Target: Immunity protein 35 domain-containing protein from Streptosporangiales (possibly a single domain of it).

Target sequence: MTATPREQSRTYLLGKLARELELRGINVELHINPTSLRVIVSGSAAETVECVDAADGWFYCWSWGDIVESADDPSAAADRILRSFGTPMPPPRPSLD

Starting antibody Fv, numbered sequentially along each chain: VH: QVQLQESGPGLVKPSETLSLTCTVSGFSISNDYWHWVRQAPGKGLEWLGVINDSGRAKYNTPFTSRLTISVDTSKNQFSLKLSSVTAADTAVYYCARIRASQTPHWGQGTLVTVSS VL: EIVLTQSPDFQSVTPKEKVTITCRASQSVISFLHWYQQKPDQSPKLLIKHTTNLESGIPSRFSGSGSGTDFTLTINSLEAEDAATYYCQQNKGRQLTFGQGTKLEIK

Predicted starting complex, target first:
């Protein structure tokens, strides 16, 4: 088992976030390929969080790109996810035509 | 390996609805994020929105009243409908798979012209 | 909305020269600034993500630098194949935005 150092860091940091979310009663699933954390934020709605190695350090981001928090502070990241009170992406709406 | 292909009418009349479909092959649409981006002739890239596999979507603010993105996981497709089009909506429309930590994949683009 | 302003809009360049393209953000994007290359009739191609991270398969003559609001794409020894339009793109804000583009042509 020879995950790269970067992939090892990604898994470790997402694991820390997962622990913080579980402490707050939020259901999560760690996925591989791509390494991401699926977060169940409201009912059956789920979105994914990734951990990116940016020039200023590691960050937790929603998978579509929106920043959550520095990975130096998994507790703050979990708090921001919890404060969403719902999914960060709105529910689908019917066709406009 | 992953391929995205836009399809739909290349000509749309003003005030009507522009409708496009992106077909994804070589990869499942599930657990991923699917974008529409457009580019008016001679102009820059403009992000339109993103949808996940459960049908939740986020739209660029100017389009929130006219744009609907939808997904059909059984067909491995996602779609765009833009209502009340004008000549300003003439553009090449791209579908794309864009993730925060992954290499993006783009469709080849399809030109849609809005003209009487 | 975070506006990205590129400079210059257009540049005619000689092969083997060093080229720099700048991107200024209206608000800090930290390091969440990316660079795309687009050749005529082609889809955009990601060159650099998160300011400095060169994508796999991209030649090492491309590099990126900056932070906060000011970013630079550098081509250290221009090749003829590098004639294209270059866009910066940010995803720190709630919506993705692109710069207006910088077109490079070969003299």
């Amino acid at each position: 088992m020879t995950a790269t150092p970067r992939e090892q860091s990604r898994t470790y940091l997402l694991g820390k976030l997962a622990r913080e979310l579980e402490l707050r009663g939020i259901n999560v699933e760690l996925h591989i390929n791509p390494t991401s954390l699926r977060v169940i934020v409201s009912g059956s709605a789920a979105e994914t969080v990734e951990c990116v190695d940016a020039a200023d350090g590691w960050f937790y981001c929603w998978s579509w790109g929106d920043i959550v928090e520095s990975a130096d502070d998994p507790s703050a990241a979990a708090d921001r996810i919890l404060r969403s009170f719902g999914t960060p992406m709105p529910p689908p709406r019917p066709s406009l035509d | 390996q992953v391929q995205l292909q836009e399809s739909g009418p290349g000509l749309v009349k003003p005030s009507e609805t522009l409708s496009l479909t992106c077909t994804v092959s070589g990869f499942s649409i599930s657990n991923d994020y699917w974008h529409w981006v457009r580019q008016a002739p001679g102009k820059g890239l403009e992000w339109l929105g993103v949808i996940n596999d459960s049908g939740r979507a986020k739209y660029n603010t100017p389009f929130t009243s006219r744009l609907t993105i939808s997904v059909d996981t059984s067909k491995n497709q996602f779609s765009l409908k833009l209502s009340s089009v004008t000549a300003a909506d003439t553009a090449v429309y791209y579908c794309a798979r864009i993730r925060a930590s992954q290499t993006p994949h783009w469709g080849q683009g399809t030109l849609v012209t809005v003209s009487s | 909305e975070i506006v990205l302003t590129q400079s210059p809009d257009f540049q005619s360049v000689t092969p083997k020269e060093k080229v720099t393209i700048t991107c200024r953000a209206s608000q800090s994007v930290i390091s969440f600034l990316h660079w795309y290359q687009q050749k005529p009739d082609q889809s955009p191609k990601l060159l650099i993500k998160h300011t400095t991270n060169l994508e796999s398969g991209i030649p090492s003559r491309f590099s990126g630098s900056g932070s906060g609001t000011d970013f630079t794409l550098t081509i250290n020894s221009l090749e003829a194949e590098d004639a294209a339009t270059y866009y910066c793109q940010q995803n720190k804000g709630r919506q993705l935005t692109f710069g207006q583009g910088t077109k490079l042509e070969i003299k």

All structures and binding outcomes here are computed predictions, not experimental measurements.

## Variant 1: heavy-chain 54

Heavy-chain Ser54Val, in CDR-H2, is predicted to strengthen binding relative to the starting design and becomes the incumbent. Serine has no stable contact, whereas the branched, nonpolar valine rests against target Ser44 and Ala46. Nearby, heavy-chain Asp53 gains a salt bridge to target Arg38, while some contacts with target Met89 and Arg93 disappear. Valine probably helps seat the loop.

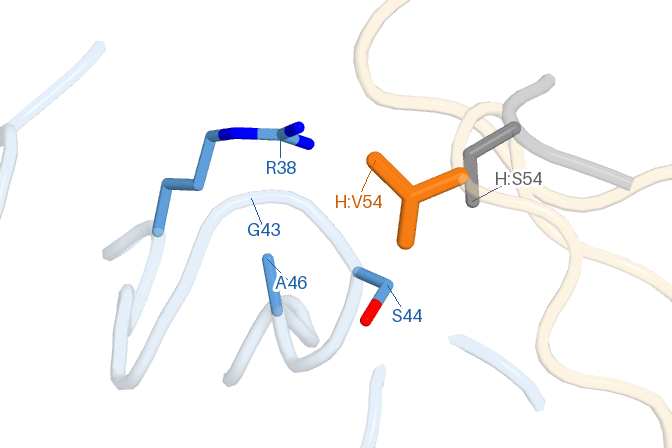
Heavy-chain Ser54Val, with the old side chain in gray, the new one in orange, and target Arg38, Gly43, Ser44 and Ala46 in blue. These views use one predicted model apiece and draw its polar contacts as dashes; a bond that most other predictions lack is treated as absent in the text.

## Variant 2: light-chain 92

Light-chain Lys92Tyr, in CDR-L3, leaves predicted binding about the same and is not kept. Both residues lie against target Ile67, so an aromatic ring apparently adds little to what lysine already supplies.

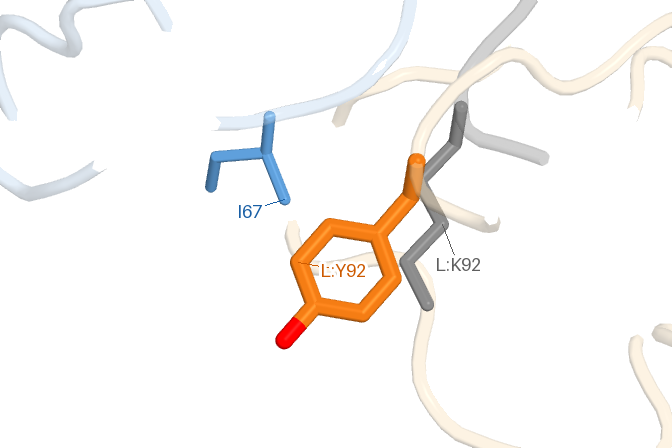
Light-chain Lys92Tyr beside target Ile67.

## Variant 3: heavy-chain 54 and 101

Heavy-chain Val54Ser/Ser101Ala is a poorer predicted binder than the incumbent. Serine gives up valine's packing on target Ser44 and Ala46. In CDR-H3, alanine keeps the backbone hydrogen bond to target Glu50 but lacks the hydroxyl that also bonded to it. The reversal at position 54 could explain the result by itself, so the cost of losing the hydroxyl is uncertain.

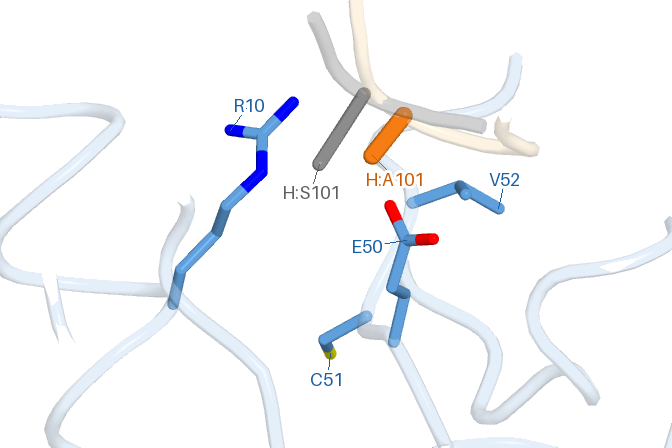
Heavy-chain Ser101Ala with target Arg10, Glu50, Cys51 and Val52.

## Variant 4: heavy-chain 54, light-chain 91

Heavy-chain Val54Ser with light-chain Asn91Ser is computed to be unfavorable. Heavy-chain Ser54 contacts target Ala45 instead of Ser44 and Ala46, while light-chain 91, in CDR-L3, stays against target Gly65. Removing valine is again the likely cause, though the light-chain substitution may contribute.

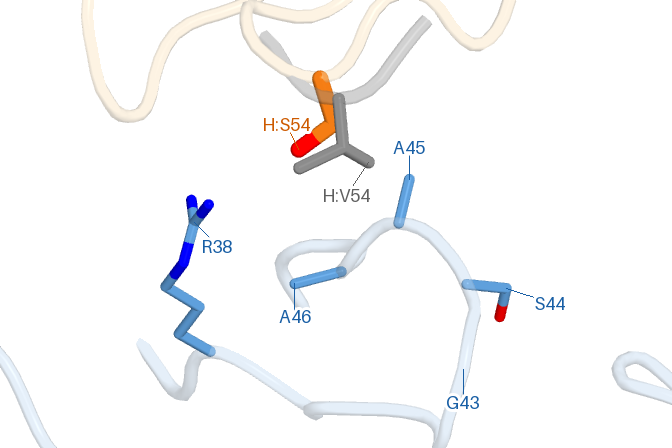
Heavy-chain Val54Ser near target Ser44, Ala45 and Ala46.

## Variant 5: heavy-chain 56, light-chain 30

Heavy-chain Arg56His with light-chain Ile30Tyr gives a predicted loss. The CDR-H2 arginine forms a salt bridge with target Glu47 and lies along Ala45 and Phe85. Histidine, shorter and mostly uncharged, meets target Pro92 instead, and heavy-chain Val54 loses its packing. In CDR-L1, tyrosine only grazes the target where isoleucine sat against Asp56 and Phe59. Either site could be responsible.

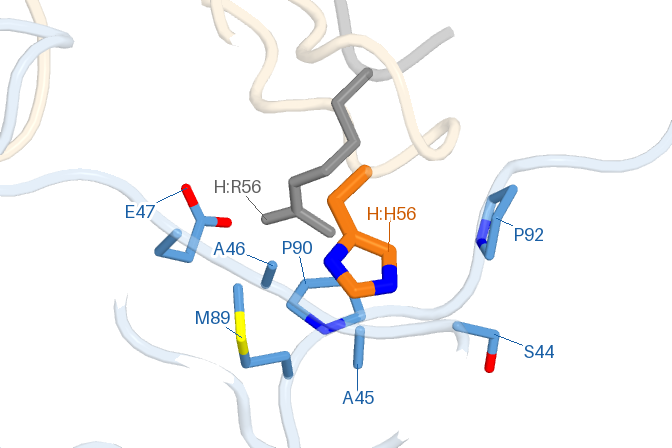
Heavy-chain Arg56His with target Ala45, Glu47 and Pro92.

## Variant 6: heavy-chain 52, light-chain 91

Combining heavy-chain Asn52Ser with light-chain Asn91Gln is predicted to weaken binding. The CDR-H2 asparagine hydrogen-bonds to target Glu47 and the Ala46 backbone. The shorter serine holds neither, and heavy-chain Val54 comes away from target Ser44 and Ala46. Light-chain Gln91 still meets target Gly65, which suggests, without proving, that the cost lies in CDR-H2.

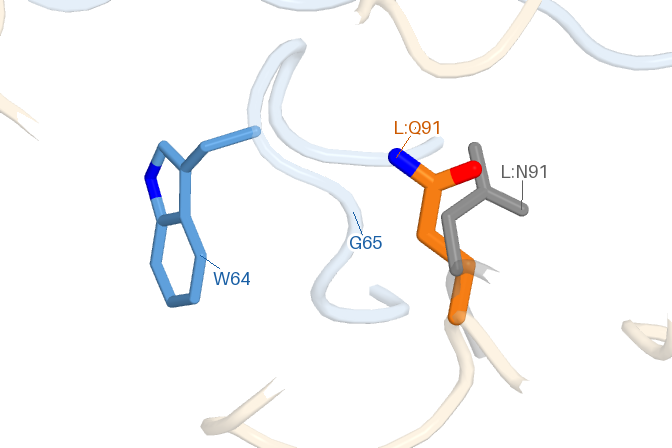
Light-chain Asn91Gln beside target Trp64 and Gly65.

## Variant 7: heavy-chain 100, light-chain 94

Heavy-chain Ala100His with light-chain Arg94Lys gives a predicted gain, and both substitutions enter the incumbent. In CDR-H3, histidine keeps alanine's packing and backbone hydrogen bond with target Ser63, and its ring also reaches Val52, Cys61 and Gly65. In CDR-L3, lysine contacts target Asp66 much as arginine did.

Elsewhere, light-chain Lys92 gains a backbone hydrogen bond with target Ile67, and heavy-chain Asn52 loses its bond to target Glu47. Histidine plausibly fills space that alanine leaves empty, but this variant alone cannot divide the credit.

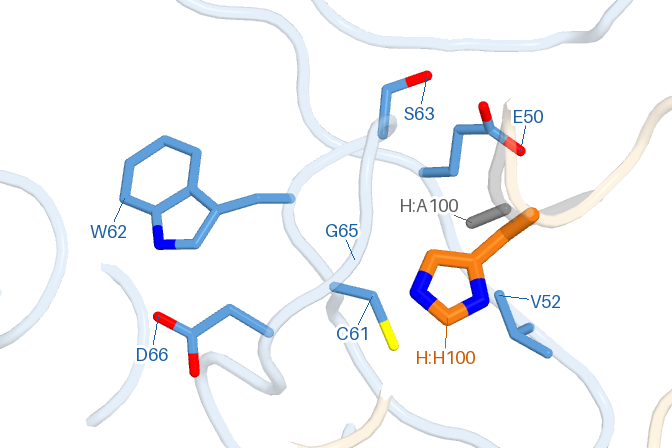
Heavy-chain Ala100His among target Val52, Cys61, Ser63 and Gly65.

## Variant 8: heavy-chain 54 and 101

Heavy-chain Val54Asp/Ser101Ala is computed to be strongly unfavorable. Aspartate only skims target Ala45 and Ala46, and neighboring CDR-H2 residues lose the salt bridge to target Arg38 and the hydrogen bond to Ala46. Alanine again removes the side-chain bond to target Glu50. It accompanied a smaller loss in variant 3, on an earlier incumbent, so a negative charge at this packing site is probably especially costly.

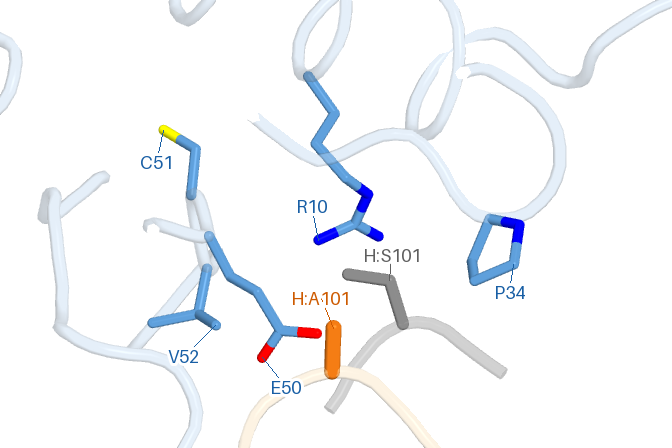
Heavy-chain Ser101Ala with target Pro34, Glu50 and Val52.

## Variant 9: heavy-chain 53

Heavy-chain Asp53Lys produces a large predicted loss. Aspartate pairs with target Arg38, and lysine replaces that complementary charge with a like one. Repulsion is a reasonable explanation, but the variant cannot be placed reliably on the target, so its new contacts are unknown.

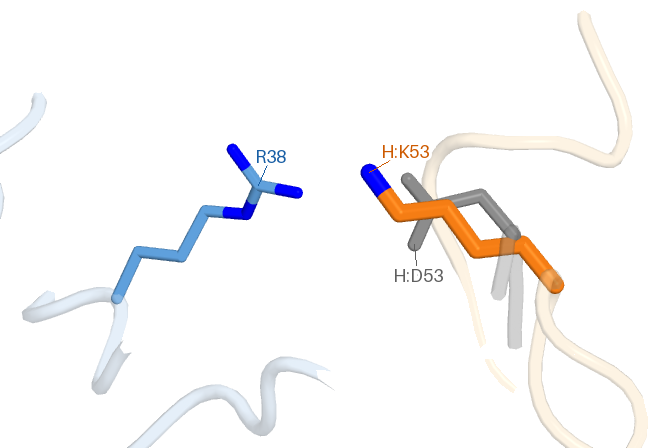
Heavy-chain Asp53Lys with target Arg38.

## Variant 10: heavy-chain 58, light-chain 30

Heavy-chain Lys58Arg with light-chain Ile30Tyr is computed to be roughly neutral, and the incumbent stays. Arginine, in CDR-H2, rests on target Trp64 as lysine did. Tyrosine keeps the contact with target Phe59 but not Asp56. Its tolerance here points toward heavy-chain Arg56His as the main liability in variant 5, although offsetting effects are possible.

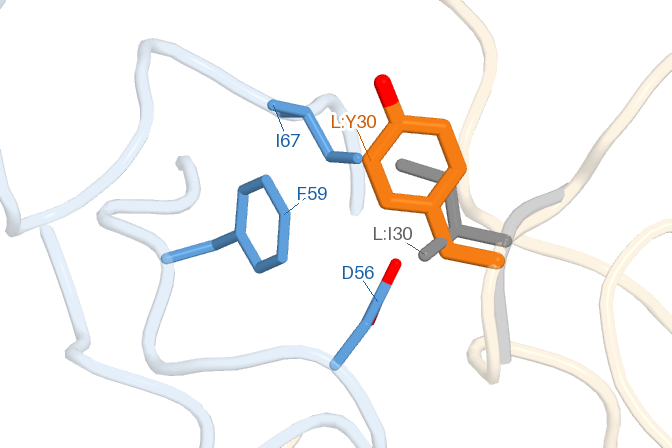
Light-chain Ile30Tyr near target Asp56, Phe59 and Ile67.

## Variant 11: heavy-chain 56, light-chain 96

Heavy-chain Arg56Gln with light-chain Leu96Val makes a much poorer predicted binder. Neutral glutamine cannot form the salt bridge to target Glu47 and makes only marginal contact. In CDR-L3, the shorter valine scarcely reaches target Trp64, which also loses contact with heavy-chain Val50. Lost charge pairing and looser nonpolar packing may both contribute.

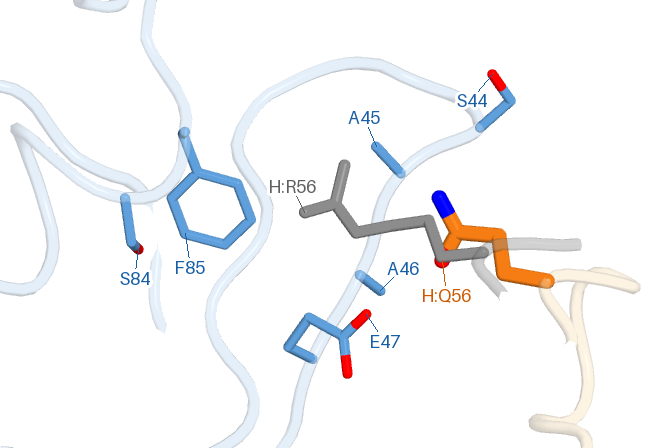
Heavy-chain Arg56Gln with target Ala45, Ala46, Glu47 and Phe85.

## Variant 12: light-chain 32 and 91

Light-chain Phe32Gln/Asn91His is predicted to weaken binding greatly. The CDR-L1 phenylalanine covers a hydrophobic patch of target Val52, Ala54, Phe59, Cys61 and Ile67, where polar glutamine finds no lasting contact. Histidine touches target Trp64, giving up asparagine's contact with Gly65 and backbone bond with Asp66. Some heavy-chain packing goes too. Uncovering the patch is the likeliest cause, though it is not tested separately.

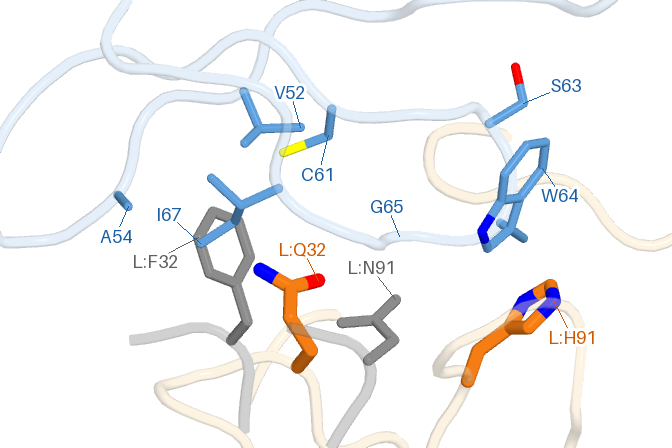
Light-chain Phe32Gln/Asn91His with target Val52, Ala54, Cys61, Trp64, Gly65 and Ile67.

## Variant 13: heavy-chain 98 and 99

Heavy-chain Ile98Glu/Arg99Gly, in CDR-H3, is inferior to the incumbent by the computed score. Arginine provides a salt bridge to target Glu50, a hydrogen bond to Ser63 and contact with Pro34, none of which glycine retains. Heavy-chain 98 is peripheral before and after, so the missing arginine seems the simpler explanation, though the added negative charge may also matter.

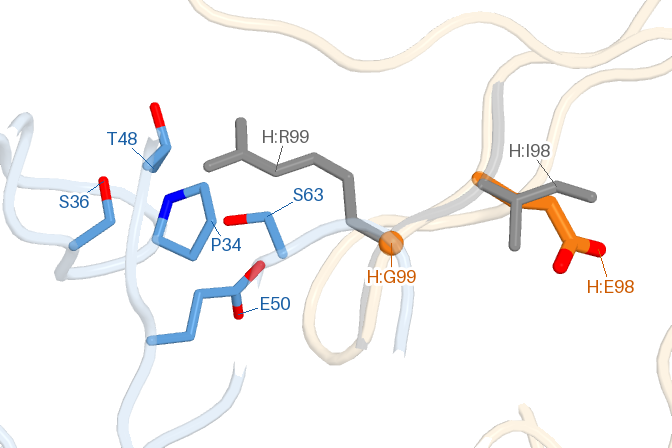
Heavy-chain Ile98Glu/Arg99Gly near target Pro34, Glu50 and Ser63.

## Variant 14: heavy-chain 56

On its own, heavy-chain Arg56Ile is a predicted loss. Isoleucine still touches target Glu47, but it cannot pair with the charge and no longer reaches Ala45 or Phe85. Together with the histidine and glutamine variants, this suggests that the position needs both length and positive charge.

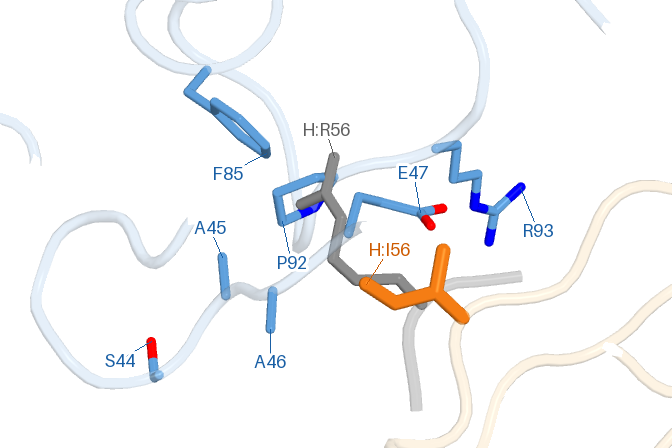
Heavy-chain Arg56Ile with target Ala45, Glu47 and Phe85.

## Variant 15: heavy-chain 58 and 98

Heavy-chain Lys58Arg/Ile98Met is a better predicted binder and becomes the incumbent. Arginine stays on target Trp64 and adds a salt bridge to Glu47, while methionine, like isoleucine, only brushes Trp64. The salt bridge may explain the gain, but the same arginine did not form it in variant 10. Methionine could be helping indirectly, so neither substitution earns sole credit.

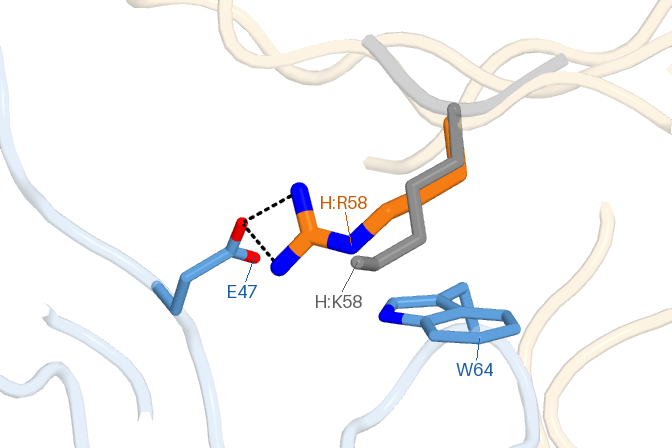
Heavy-chain Lys58Arg beside target Glu47 and Trp64.

## Variant 16: heavy-chain 100

Heavy-chain His100Ala is computed to be unfavorable, so histidine stays. Alanine preserves the contacts with target Ser63 but loses those with Val52, Cys61 and Gly65, including a hydrogen bond to the Gly65 backbone. The backbone bond between light-chain Lys92 and target Ile67 also disappears. Because light-chain Lys94 remains, this reversal isolates histidine and supports its role in variant 7.

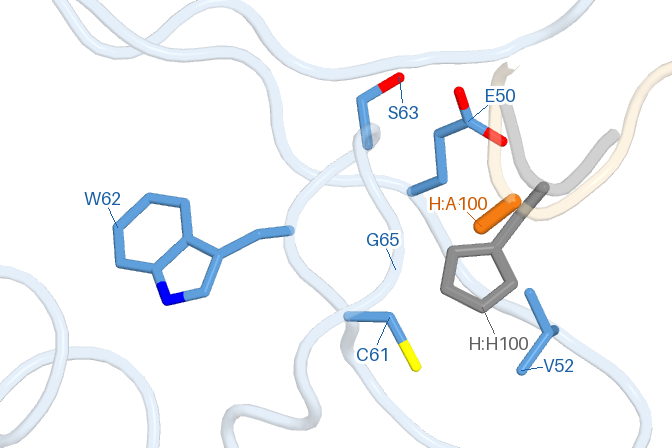
Heavy-chain His100Ala among target Val52, Cys61, Ser63 and Gly65.

## Variant 17: heavy-chain 52 and 102

Heavy-chain Asn52Trp/Gln102Leu is far inferior by the computed score and is not kept. Tryptophan loses the hydrogen bond to the target Ala46 backbone and hardly engages Glu47 or Trp64. Heavy-chain Tyr33 loses its bond to target Glu47, and heavy-chain Asp53 its salt bridge to target Arg38. Leucine, in CDR-H3, settles more closely on target Pro34, so the bulky tryptophan disturbing CDR-H2 is the more probable cause.

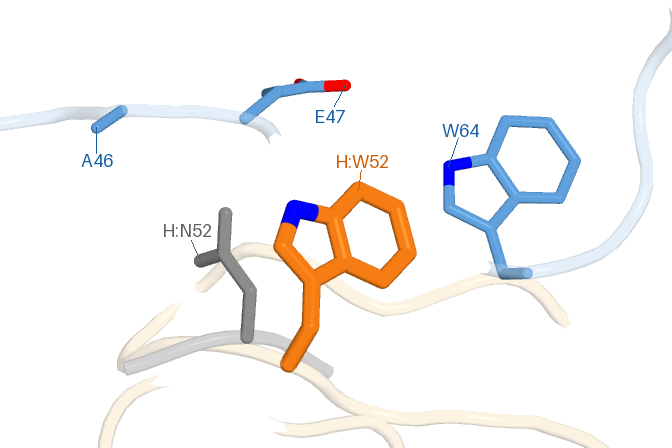
Heavy-chain Asn52Trp with target Ala46, Glu47 and Trp64.

## The resulting design

The best design overall is variant 15, which carries heavy-chain Ser54Val/Lys58Arg/Ile98Met/Ala100His and light-chain Arg94Lys. It is a far better predicted binder than the starting design, and its interface is modelled with confidence.

Final sequence: VH: QVQLQESGPGLVKPSETLSLTCTVSGFSISNDYWHWVRQAPGKGLEWLGVINDVGRARYNTPFTSRLTISVDTSKNQFSLKLSSVTAADTAVYYCARMRHSQTPHWGQGTLVTVSS VL: EIVLTQSPDFQSVTPKEKVTITCRASQSVISFLHWYQQKPDQSPKLLIKHTTNLESGIPSRFSGSGSGTDFTLTINSLEAEDAATYYCQQNKGKQLTFGQGTKLEIK

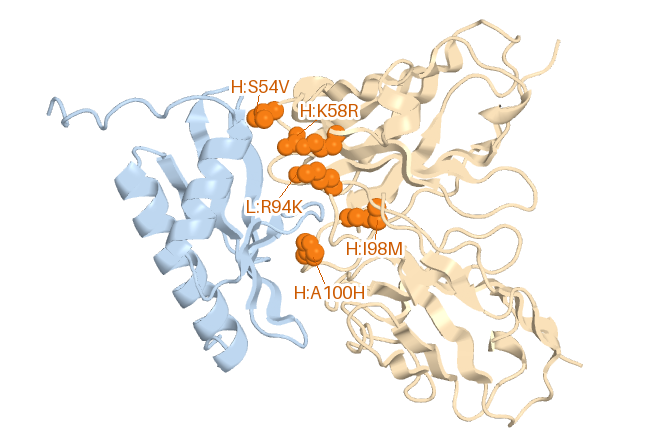
The whole final complex, with the target in pale blue, the binder in pale orange and side chains that differ from the start as orange spheres.

## What this target wants from a binder

The predictions favor complementary charges along the target's strands: heavy-chain Asp53 opposite target Arg38, heavy-chain Arg56 and Arg58 around target Glu47, and heavy-chain Arg99 at target Glu50. Hydrogen bonds from heavy-chain Tyr33, Asn52 and Ser101 accompany these pairs.

They also favor side chains sized to the neighboring surfaces. A small nonpolar valine at heavy-chain 54 suits target Ser44 and Ala46, and histidine at heavy-chain 100 fills the space around target Cys61 and Ser63. The aromatic light-chain Phe32 covers the hydrophobic patch, while light-chain Leu96 and heavy-chain Val50 lie against target Trp64. The evidence is most direct for heavy-chain 53, 54, 56 and 100, each changed alone. Light-chain 92, and perhaps light-chain 30, accept tyrosine without a predicted gain.

The predictions disfavor reversing the charge at heavy-chain 53, replacing the arginine at heavy-chain 56 and shrinking heavy-chain 100 to alanine. With less certainty, because the substitutions came in pairs, they also argue against an acid at heavy-chain 54, serine or tryptophan at heavy-chain 52, glycine at heavy-chain 99, and reduced nonpolar contact at light-chain 32 or 96.